Side-chain preferences at the interface of a minibinder with a SUKH-4 immunity protein

A helical phenylalanine, set directly beside an aspartate, is the most distinctive residue of this site on the SUKH-4 immunity protein of a Micromonosporaceae toxin-antitoxin system. The surrounding surface repeats that mixture of aromatic and acidic side chains.

The target sequence is: MADHGSVSGDETYVPAAFVAAHRWLPPTSYRADGLPLEVVSVSECLTDFHPHDRESAIVAPWHTSLDDAALAAGETCLAGPVHILGMSLPGSDAAGLLTLIERVFGQPRPILENLSSGVAPSVAGGLGFEVLGFDEGQFHSWLCYSLHRDAVVELGISPGEHGLLGTLAEARLVADMANRDRDSEDGFAGDCTWFPALISQYDRFPGL

The 73-residue minibinder starts as: MVSEEERREILEFLDDVIEEYEELKERKSPLYLRRFMSYNFFKLKRLFPGASEEYKNVFRNLREDAIEMDLNS

Computed backbone of the complex, before any changes:
């Protein structure tokens, strides 16, 4: 449905990175905090708060190619399904992120090769949009900072299935809110630059 | 694993964060406290990538404390 007008028709997406990941099942306290029963994220920050079992969302570092992520997924010994997730950015956000990464590191990172290429988004089905924050070489999920709470109050936007947002427009509004909150006197969205990202899955998910 | 100097630096960072957390509890919302702990948890990881799980658990526990306060308010 959303694919017909907002995702595929009006915006070009640049693939950025691929990861092998579990689906995260938030503990009761996080579910009481408004997270869904199952979360999909390309950010390690959520798994860093759950160190005690194999429910890590990220089982390998970000890769520039599907093949490398697939190899990482095949090499894991962890129980439970491991999925290949891709992160893609709208072209304008990709350009901005490229600038930020070069400023922080002074040289290209592997993710920059994809951001520079302008390669069309993959054929895998999109799951939805995450709001990610870049902070000195780390990518944080909006859920790590509980920005979904602010999104409900200020925008009337709640996390959807898998903790993702259904449209780019919603994700853009949340990212803009997060960037304003960062700059406010009482804001605490970190020193991040927040941006929307399309999250795709490349394994045996519906839409293959 | 970490040097004695690095261990001392980590403990000083932890002490500073805990002290500020306790002060902020008097005047900031539980949501602010959760974000403060998330920010400092990731700062710990960036500044001290060799920090043991013991140090990380201090941050996890304080953030969970803030979550519990928010749910009970």
């Amino acid at each position: 449905m959303a694919d017909h007008g907002s995702v595929s028709g009006d915006e070009t997406y640049v693939p950025a990175a691929f990861v092998a990941a579990h689906r995260w099942l938030p503990p009761t306290s996080y579910r009481a905090d408004g997270l869904p029963l199952e979360v999909v994220s390309v950010s390690e920050c959520l798994t860093d708060f759950h160190p005690h079992d194999r429910e890590s969302a990220i089982v390998a570092p970000w890769h520039t190619s599907l093949d490398d992520a697939a190899l990482a997924a095949g090499e894991t010994c962890l129980a439970g399904p491991v999925h290949i997730l891709g992160m893609s950015l709208p072209g304008s956000d990709a350009a901005g992120l490229l600038t930020l990464i070069e400023r922080v590191f002074g040289q290209p990172r592997p993710i920059l090769e994809n951001l520079s290429s302008g390669v069309a988004p993959s054929v895998a089905g999109g799951l939805g949009f995450e709001v990610l924050g870049f902070d000195e070489g780390q990518f944080h999920s909006w859920l790590c900072y509980s920005l979904h709470r602010d999104a409900v109050v200020e925008l009337g936007i709640s996390p959807g299935e898998h903790g993702l947002l259904g449209t780019l427009a919603e994700a853009r509004l949340v990212a803009d809110m997060a960037n304003r909150d960062r700059d406010s006197e009482d804001g605490f969205a970190g020193d991040c630059t927040w941006f929307p990202a399309l999250i795709s899955q490349y394994d045996r998910f519906p839409g293959l | 694993m970490v040097s004695e100097e690095e261990r001392r630096e980590i403990l000083e960072f932890l002490d500073d964060v805990i002290e500020e957390y306790e002060e902020l509890k008097e005047r900031k919302s539980p949501l602010y406290l959760r974000r403060f702990m998330s920010y400092n948890f990731f700062k710990l990881k960036r500044l001290f990538p060799g920090a043991s799980e013991e140090y990380k658990n201090v941050f996890r526990n304080l953030r969970e404390d803030a979550i519990e306060m928010d749910l009970n308010s």

The binder's second and third helices meet over that phenylalanine, target F49, with the second extending toward target F188 and the third toward target Y30. All structures here are computed, and every change in binding is a prediction rather than a measurement. Each step is made on the running best, initially the starting design, and compared with it.

The first step is L31W/N57L. Binder L31, in the second helix, rests against target R149, while binder N57, in the third, only grazes target P51. The pair is predicted to be deleterious and is dropped. The variant has no reliable modelled placement on the target. An indole may be too bulky beside R149, but the two swaps cannot be separated.

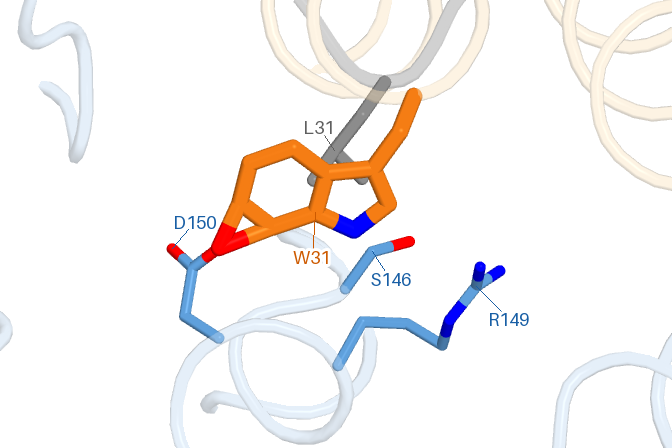
L31W near target S146, R149 and D150, with the old side chain in gray, the new one in orange and target residues in blue. Each close-up shows one of several predicted models, with close polar atoms joined by dashes; the text counts only contacts that most of the models share.

E64D shortens a third-helix glutamate that hydrogen bonds to target S29. The prediction is strongly deleterious, and the starting design stands. No dependable complex emerges. Aspartate keeps the charge but reaches less far, which may matter in this particular sequence background.

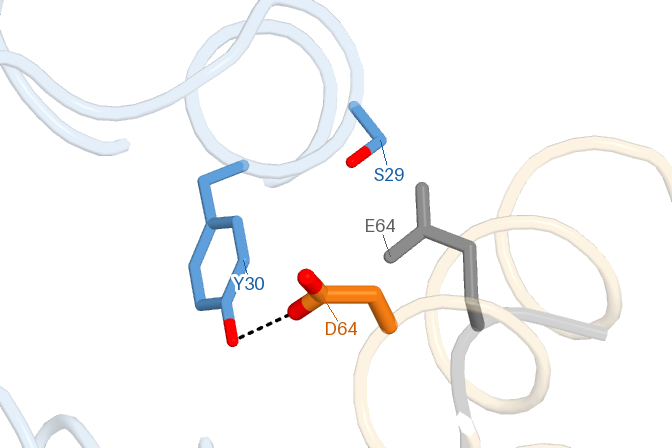
E64D beside target S29 and Y30.

K28N replaces a loop lysine that forms a salt bridge with target D186. This swap is predicted to be strongly deleterious as well. The binder's position becomes uncertain, plausibly because a short, neutral amide cannot supply the charge pairing that holds this edge of the interface.

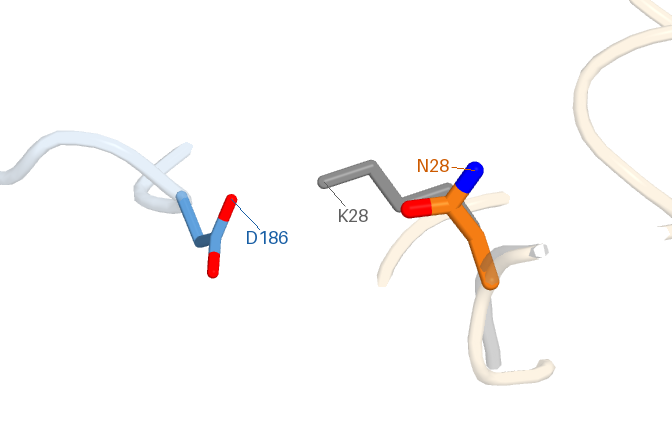
K28N, overlaid on the earlier design's pose, with target D186.

R35M alters a well-connected residue of the second helix. The arginine hydrogen bonds to the backbone of target Y145 and S146, lies against Y145 and F188, and forms salt bridges with D150 and D181. Methionine is predicted to be deleterious here, and no trustworthy arrangement results. It can mimic the arginine's hydrocarbon stem, so the likely loss is the guanidinium group, which provides both the charge and the hydrogen bond donors.

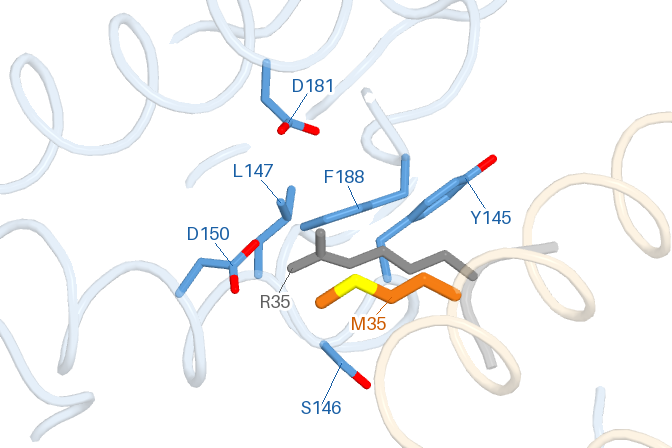
R35M among target Y145, S146, D150, D181 and F188.

R35V/E64H changes the same arginine together with the glutamate that bonds to target S29. The predicted effect is strongly deleterious, leaving the complex poorly defined. Valine is too short and nonpolar to reproduce the arginine's network, although either swap could contribute.

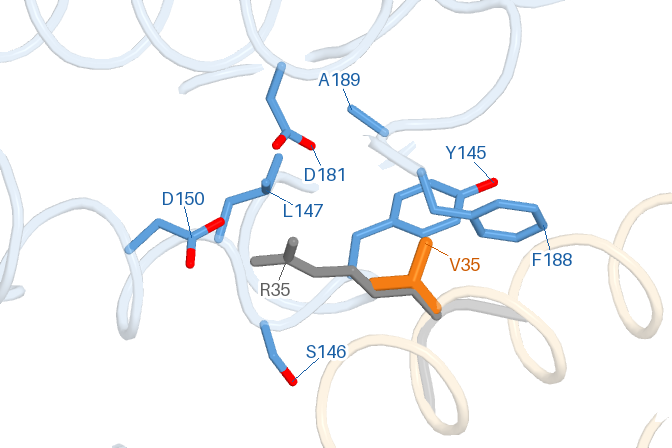
R35V, superimposed on the earlier design's pose, with target Y145, D150, D181 and F188.

In R34H/N57Y, binder R34 begins with a salt bridge to target D33 and a hydrogen bond to S146, but also sits near the positive charge of target R149. Binder N57 has only its glancing contact with target P51. The step is predicted to be neutral and is not kept. The histidine bonds to target S146 and the backbone of C144, the tyrosine finds no lasting partner, and binder R60 leaves target P51. A new hydrogen bond and less repulsion may offset the lost salt bridge.

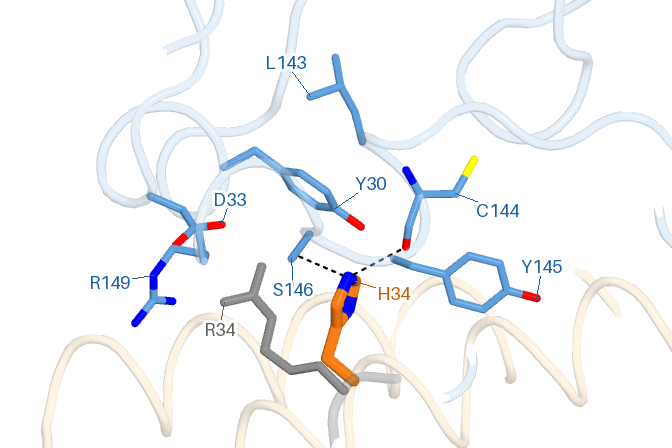
R34H with target D33, C144, S146 and R149.

R34E/R35L replaces both adjacent arginines, the first paired with target D33 and the second with target D150 and D181. A strongly deleterious change is predicted, with no credible bound structure. The likely cause is electrostatic, since two positive charges are removed and a negative one is added opposite several aspartates.

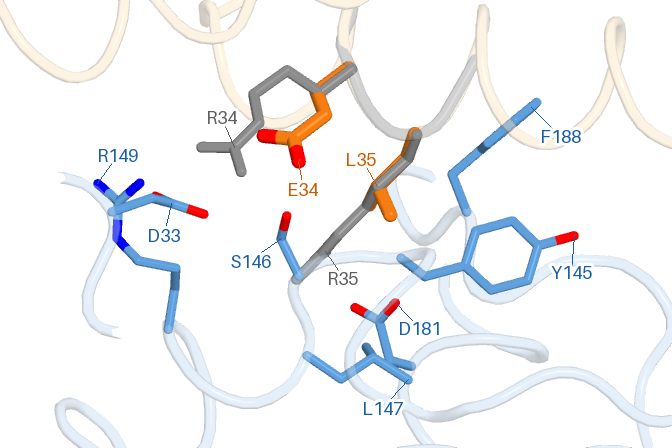
R34E/R35L, placed on the earlier design's pose, with target D33, Y145, R149, D181 and F188.

F36M/I67M puts methionine at two hydrophobic contacts, where binder F36 in the second helix meets target F188 and binder I67 in the third meets target Y30. The combination is predicted to be beneficial and becomes the running best. M36 keeps the contact with target F188, while M67 touches target S29 as well as Y30. Flexible chains may settle more easily against these rings, but neither swap can take the credit alone.

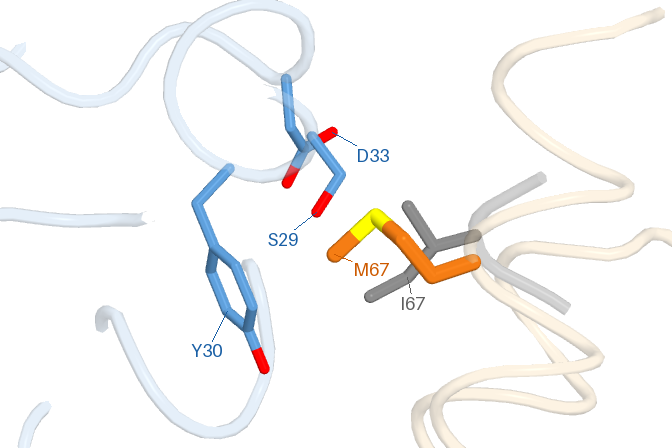
I67M beside target S29, Y30 and D33.

K45N/M67R changes that new methionine, which lies on target S29 and Y30, and a second-helix lysine that leans on target D48 and forms a salt bridge with it. The step is predicted to be strongly deleterious and is discarded. Its contacts cannot be assigned reliably. Losing an ion pair and placing a charge at a packing position are both plausible costs.

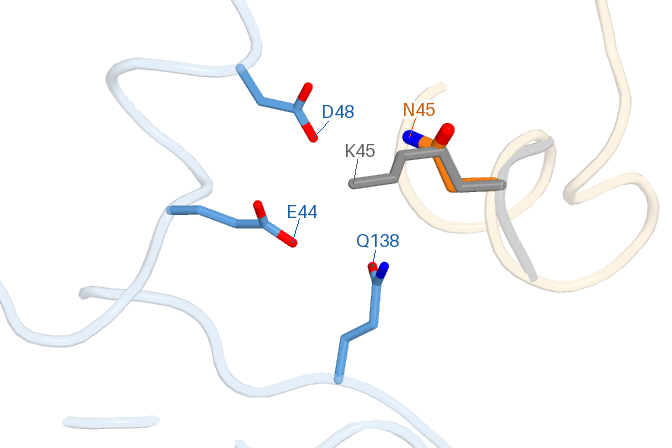
K45N, overlaid on the earlier design's pose, with target E44, D48 and Q138.

M67V instead shortens the side chain facing target S29 and Y30. This single swap is predicted to be beneficial, so the running best now carries M36 and V67. Valine retains only target Y30, while binder S38 gains contact with target Y145 and binder L71 loses target S29. The methionine's extra reach appears unnecessary, and a compact residue may let the helices seat more comfortably.

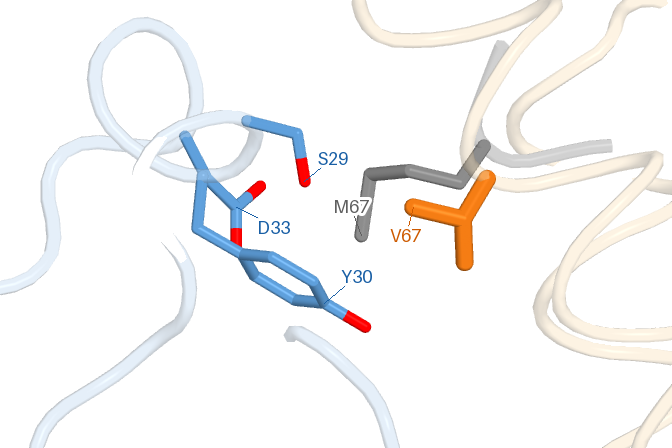
M67V beside target S29, Y30 and D33.

S38K/Y39V acts on the middle of the second helix. Binder S38 fits against target F49 and Y145 and bonds to the backbone of C144, while binder Y39 covers target F188, G190 and D191 and hydrogen bonds to the last of these. The outcome is predicted to be strongly deleterious, and the variant finds no convincing placement. Lysine probably crowds the serine's space, and valine would lack both the tyrosine's broad face and its hydroxyl.

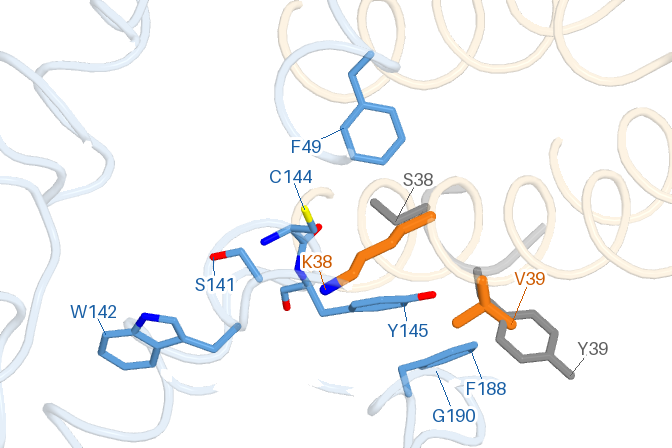
S38K/Y39V, superimposed on the earlier design's pose, with target F49, C144, Y145, F188 and G190.

Y32L/R63M exchanges a second-helix tyrosine that touches target F188 and a third-helix arginine that bonds to target Y30 while lying on F49. The prediction is neutral, so the running best is unchanged. L32 contacts target D186 instead, and M63 meets target F49 and H50 without the hydrogen bond. Binder R60 gains a salt bridge to target D48 and binder L71 regains target S29, which may compensate.

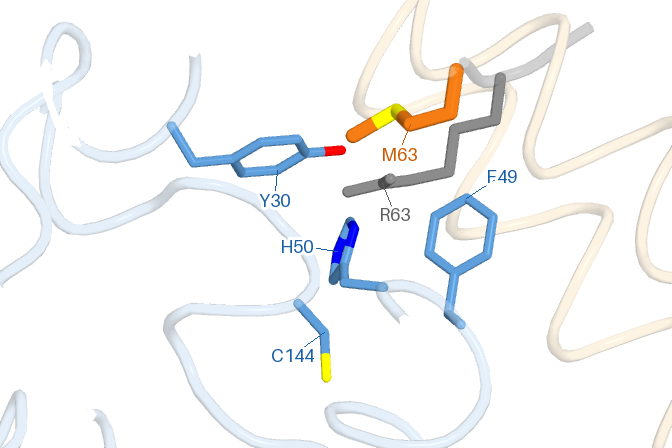
R63M with target Y30, F49, H50 and C144.

R63I changes only the arginine that spans target Y30 and F49. It is predicted to be deleterious and is set aside. Isoleucine still touches F49 but cannot hydrogen bond to Y30. With no new contacts to make up for it, the loss of that bond is a reasonable explanation.

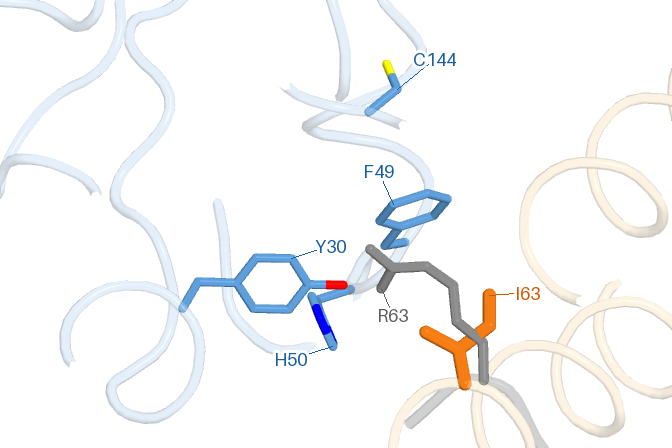
R63I with target Y30, F49, H50 and C144.

M36Y/E64D alters the methionine on target F188 and the glutamate, which in this background bonds to target Y30. Together the swaps are predicted to be neutral, and neither is retained. Y36 stays on target F188, D64 has no persistent partner, and binder Y32 picks up target D186. E64D alone carries a large predicted penalty in the starting design, so its cost seems to depend on the rest of the binder, in a way the contacts do not clearly explain.

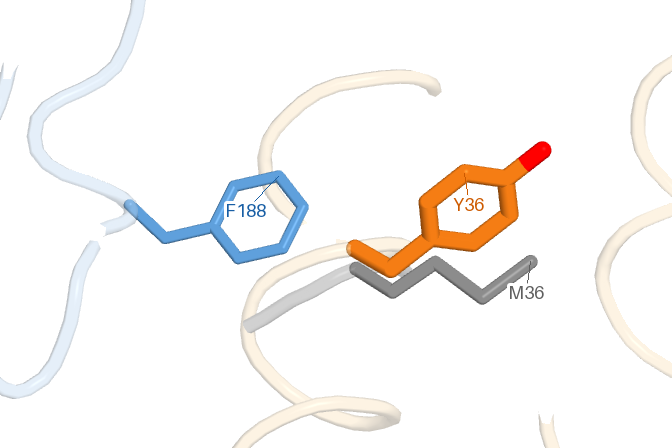
M36Y against target F188.

S38T/R63N changes two neighbors of target F49. The serine also touches target Y145 and bonds to the C144 backbone, and the arginine bonds to target Y30. This step is predicted to be beneficial, and both swaps enter the running best. T38 nestles against target F49, C144 and Y145 without the backbone hydrogen bond, while N63 preserves both of the arginine's interactions. At target D48, binder F42 gains contact and binder K56 bonds to the backbone, although binder F41 withdraws and binder E53 brings a like charge close. Binder R34 also loses target S146, and binder R60 loses target P51. The added methyl group and shorter amide may fit more snugly around F49, but their shares are unresolved.

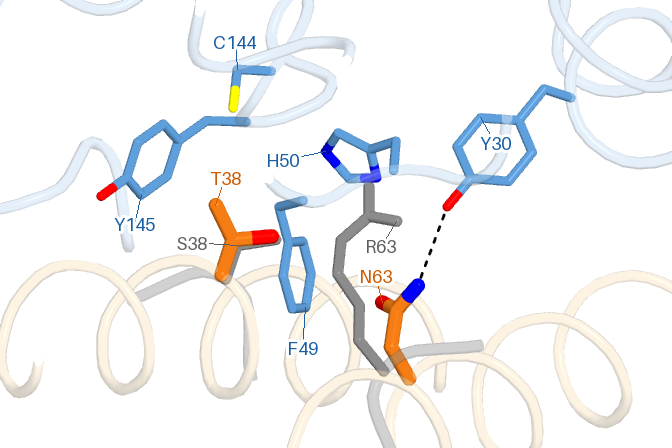
S38T/R63N among target Y30, F49, C144 and Y145.

M36Y/N63D replaces the methionine on target F188 and the asparagine on target Y30 and F49. The predicted effect is deleterious, and the running best holds. Y36 now only brushes target F188, and D63 keeps target F49 but loses the bond to Y30. Binder Y39 leaves target G190 and binder R46 loses its packing and salt bridge with target D135, though binder R34, R35 and F41 recover contacts. A carboxylate may be poorly suited to this aromatic patch on an acidic surface, but the tyrosine could share the cost.

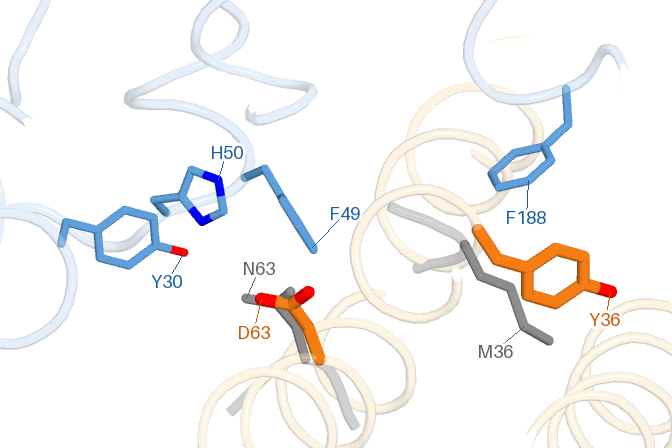
M36Y/N63D with target Y30, F49, H50 and F188.

T38H/N63Y puts rings in place of the threonine on target F49, C144 and Y145 and the asparagine on target Y30 and F49. The pair is predicted to be deleterious. H38 keeps the threonine's partners, and Y63 lies against target Y30, F49 and H50, while the hydrogen bond to Y30 passes to binder E64. Among other shifts, binder K56 loses its bond to the target D48 backbone and binder R46 its packing on target D135. The larger side chains may disturb the fit around F49 even as they touch more of the target.

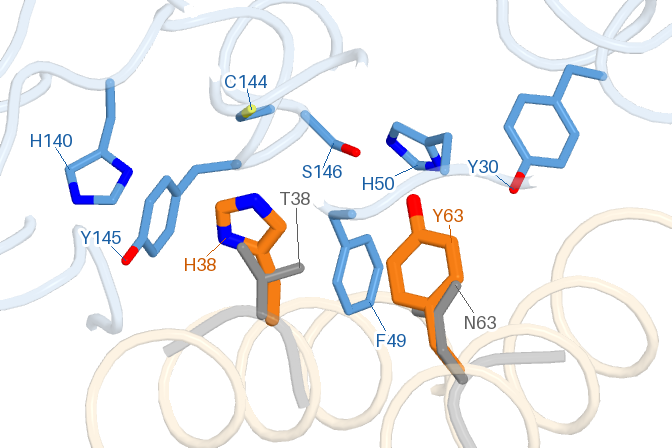
T38H/N63Y among target Y30, F49, H50, C144 and Y145.

The best design overall is F36M/S38T/R63N/I67V relative to the start. It is predicted to bind far better than the starting design, and its interface is modelled with confidence.

Its sequence is: MVSEEERREILEFLDDVIEEYEELKERKSPLYLRRMMTYNFFKLKRLFPGASEEYKNVFRNLNEDAVEMDLNS

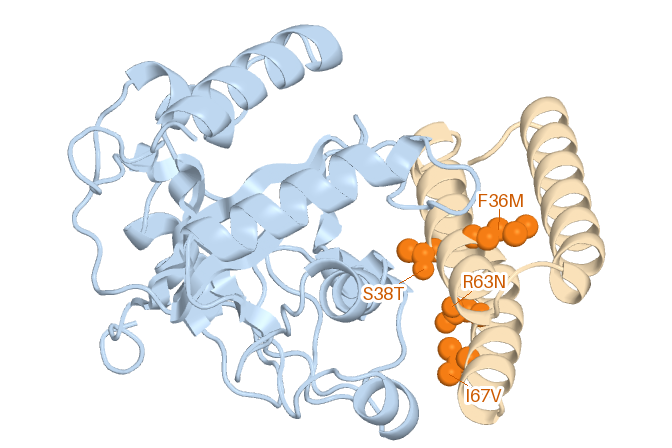
The whole final complex, with the target in pale blue, the binder in pale orange and the side chains that differ from the start as orange spheres.

The predictions favor a binder that surrounds target F49 with the aromatic rings of F41, F42 and F59 and with compact residues at positions 38 and 63. Threonine at 38 and asparagine at 63, the latter bonding to target Y30, are the preferred pair, and a small hydrophobic residue suits position 67. Around target F188, they favor keeping binder Y39 and a packing side chain such as methionine at 36. Positive charge is preferred opposite the target's aspartates, most clearly at binder K28 for target D186 and binder R35 for target D150 and the nearby backbone, and probably at binder K45 for target D48. Binder positions 32, 34 and 57 appear to tolerate some change, whereas shortening binder E64 is a risk that depends on context. The predictions disfavor removing the charges at 28 and 35 or placing isoleucine at 63. On the weaker evidence of paired swaps, they also disfavor bulky residues at 38, acids at 34 or 63, tyrosine at 63 and arginine at 67.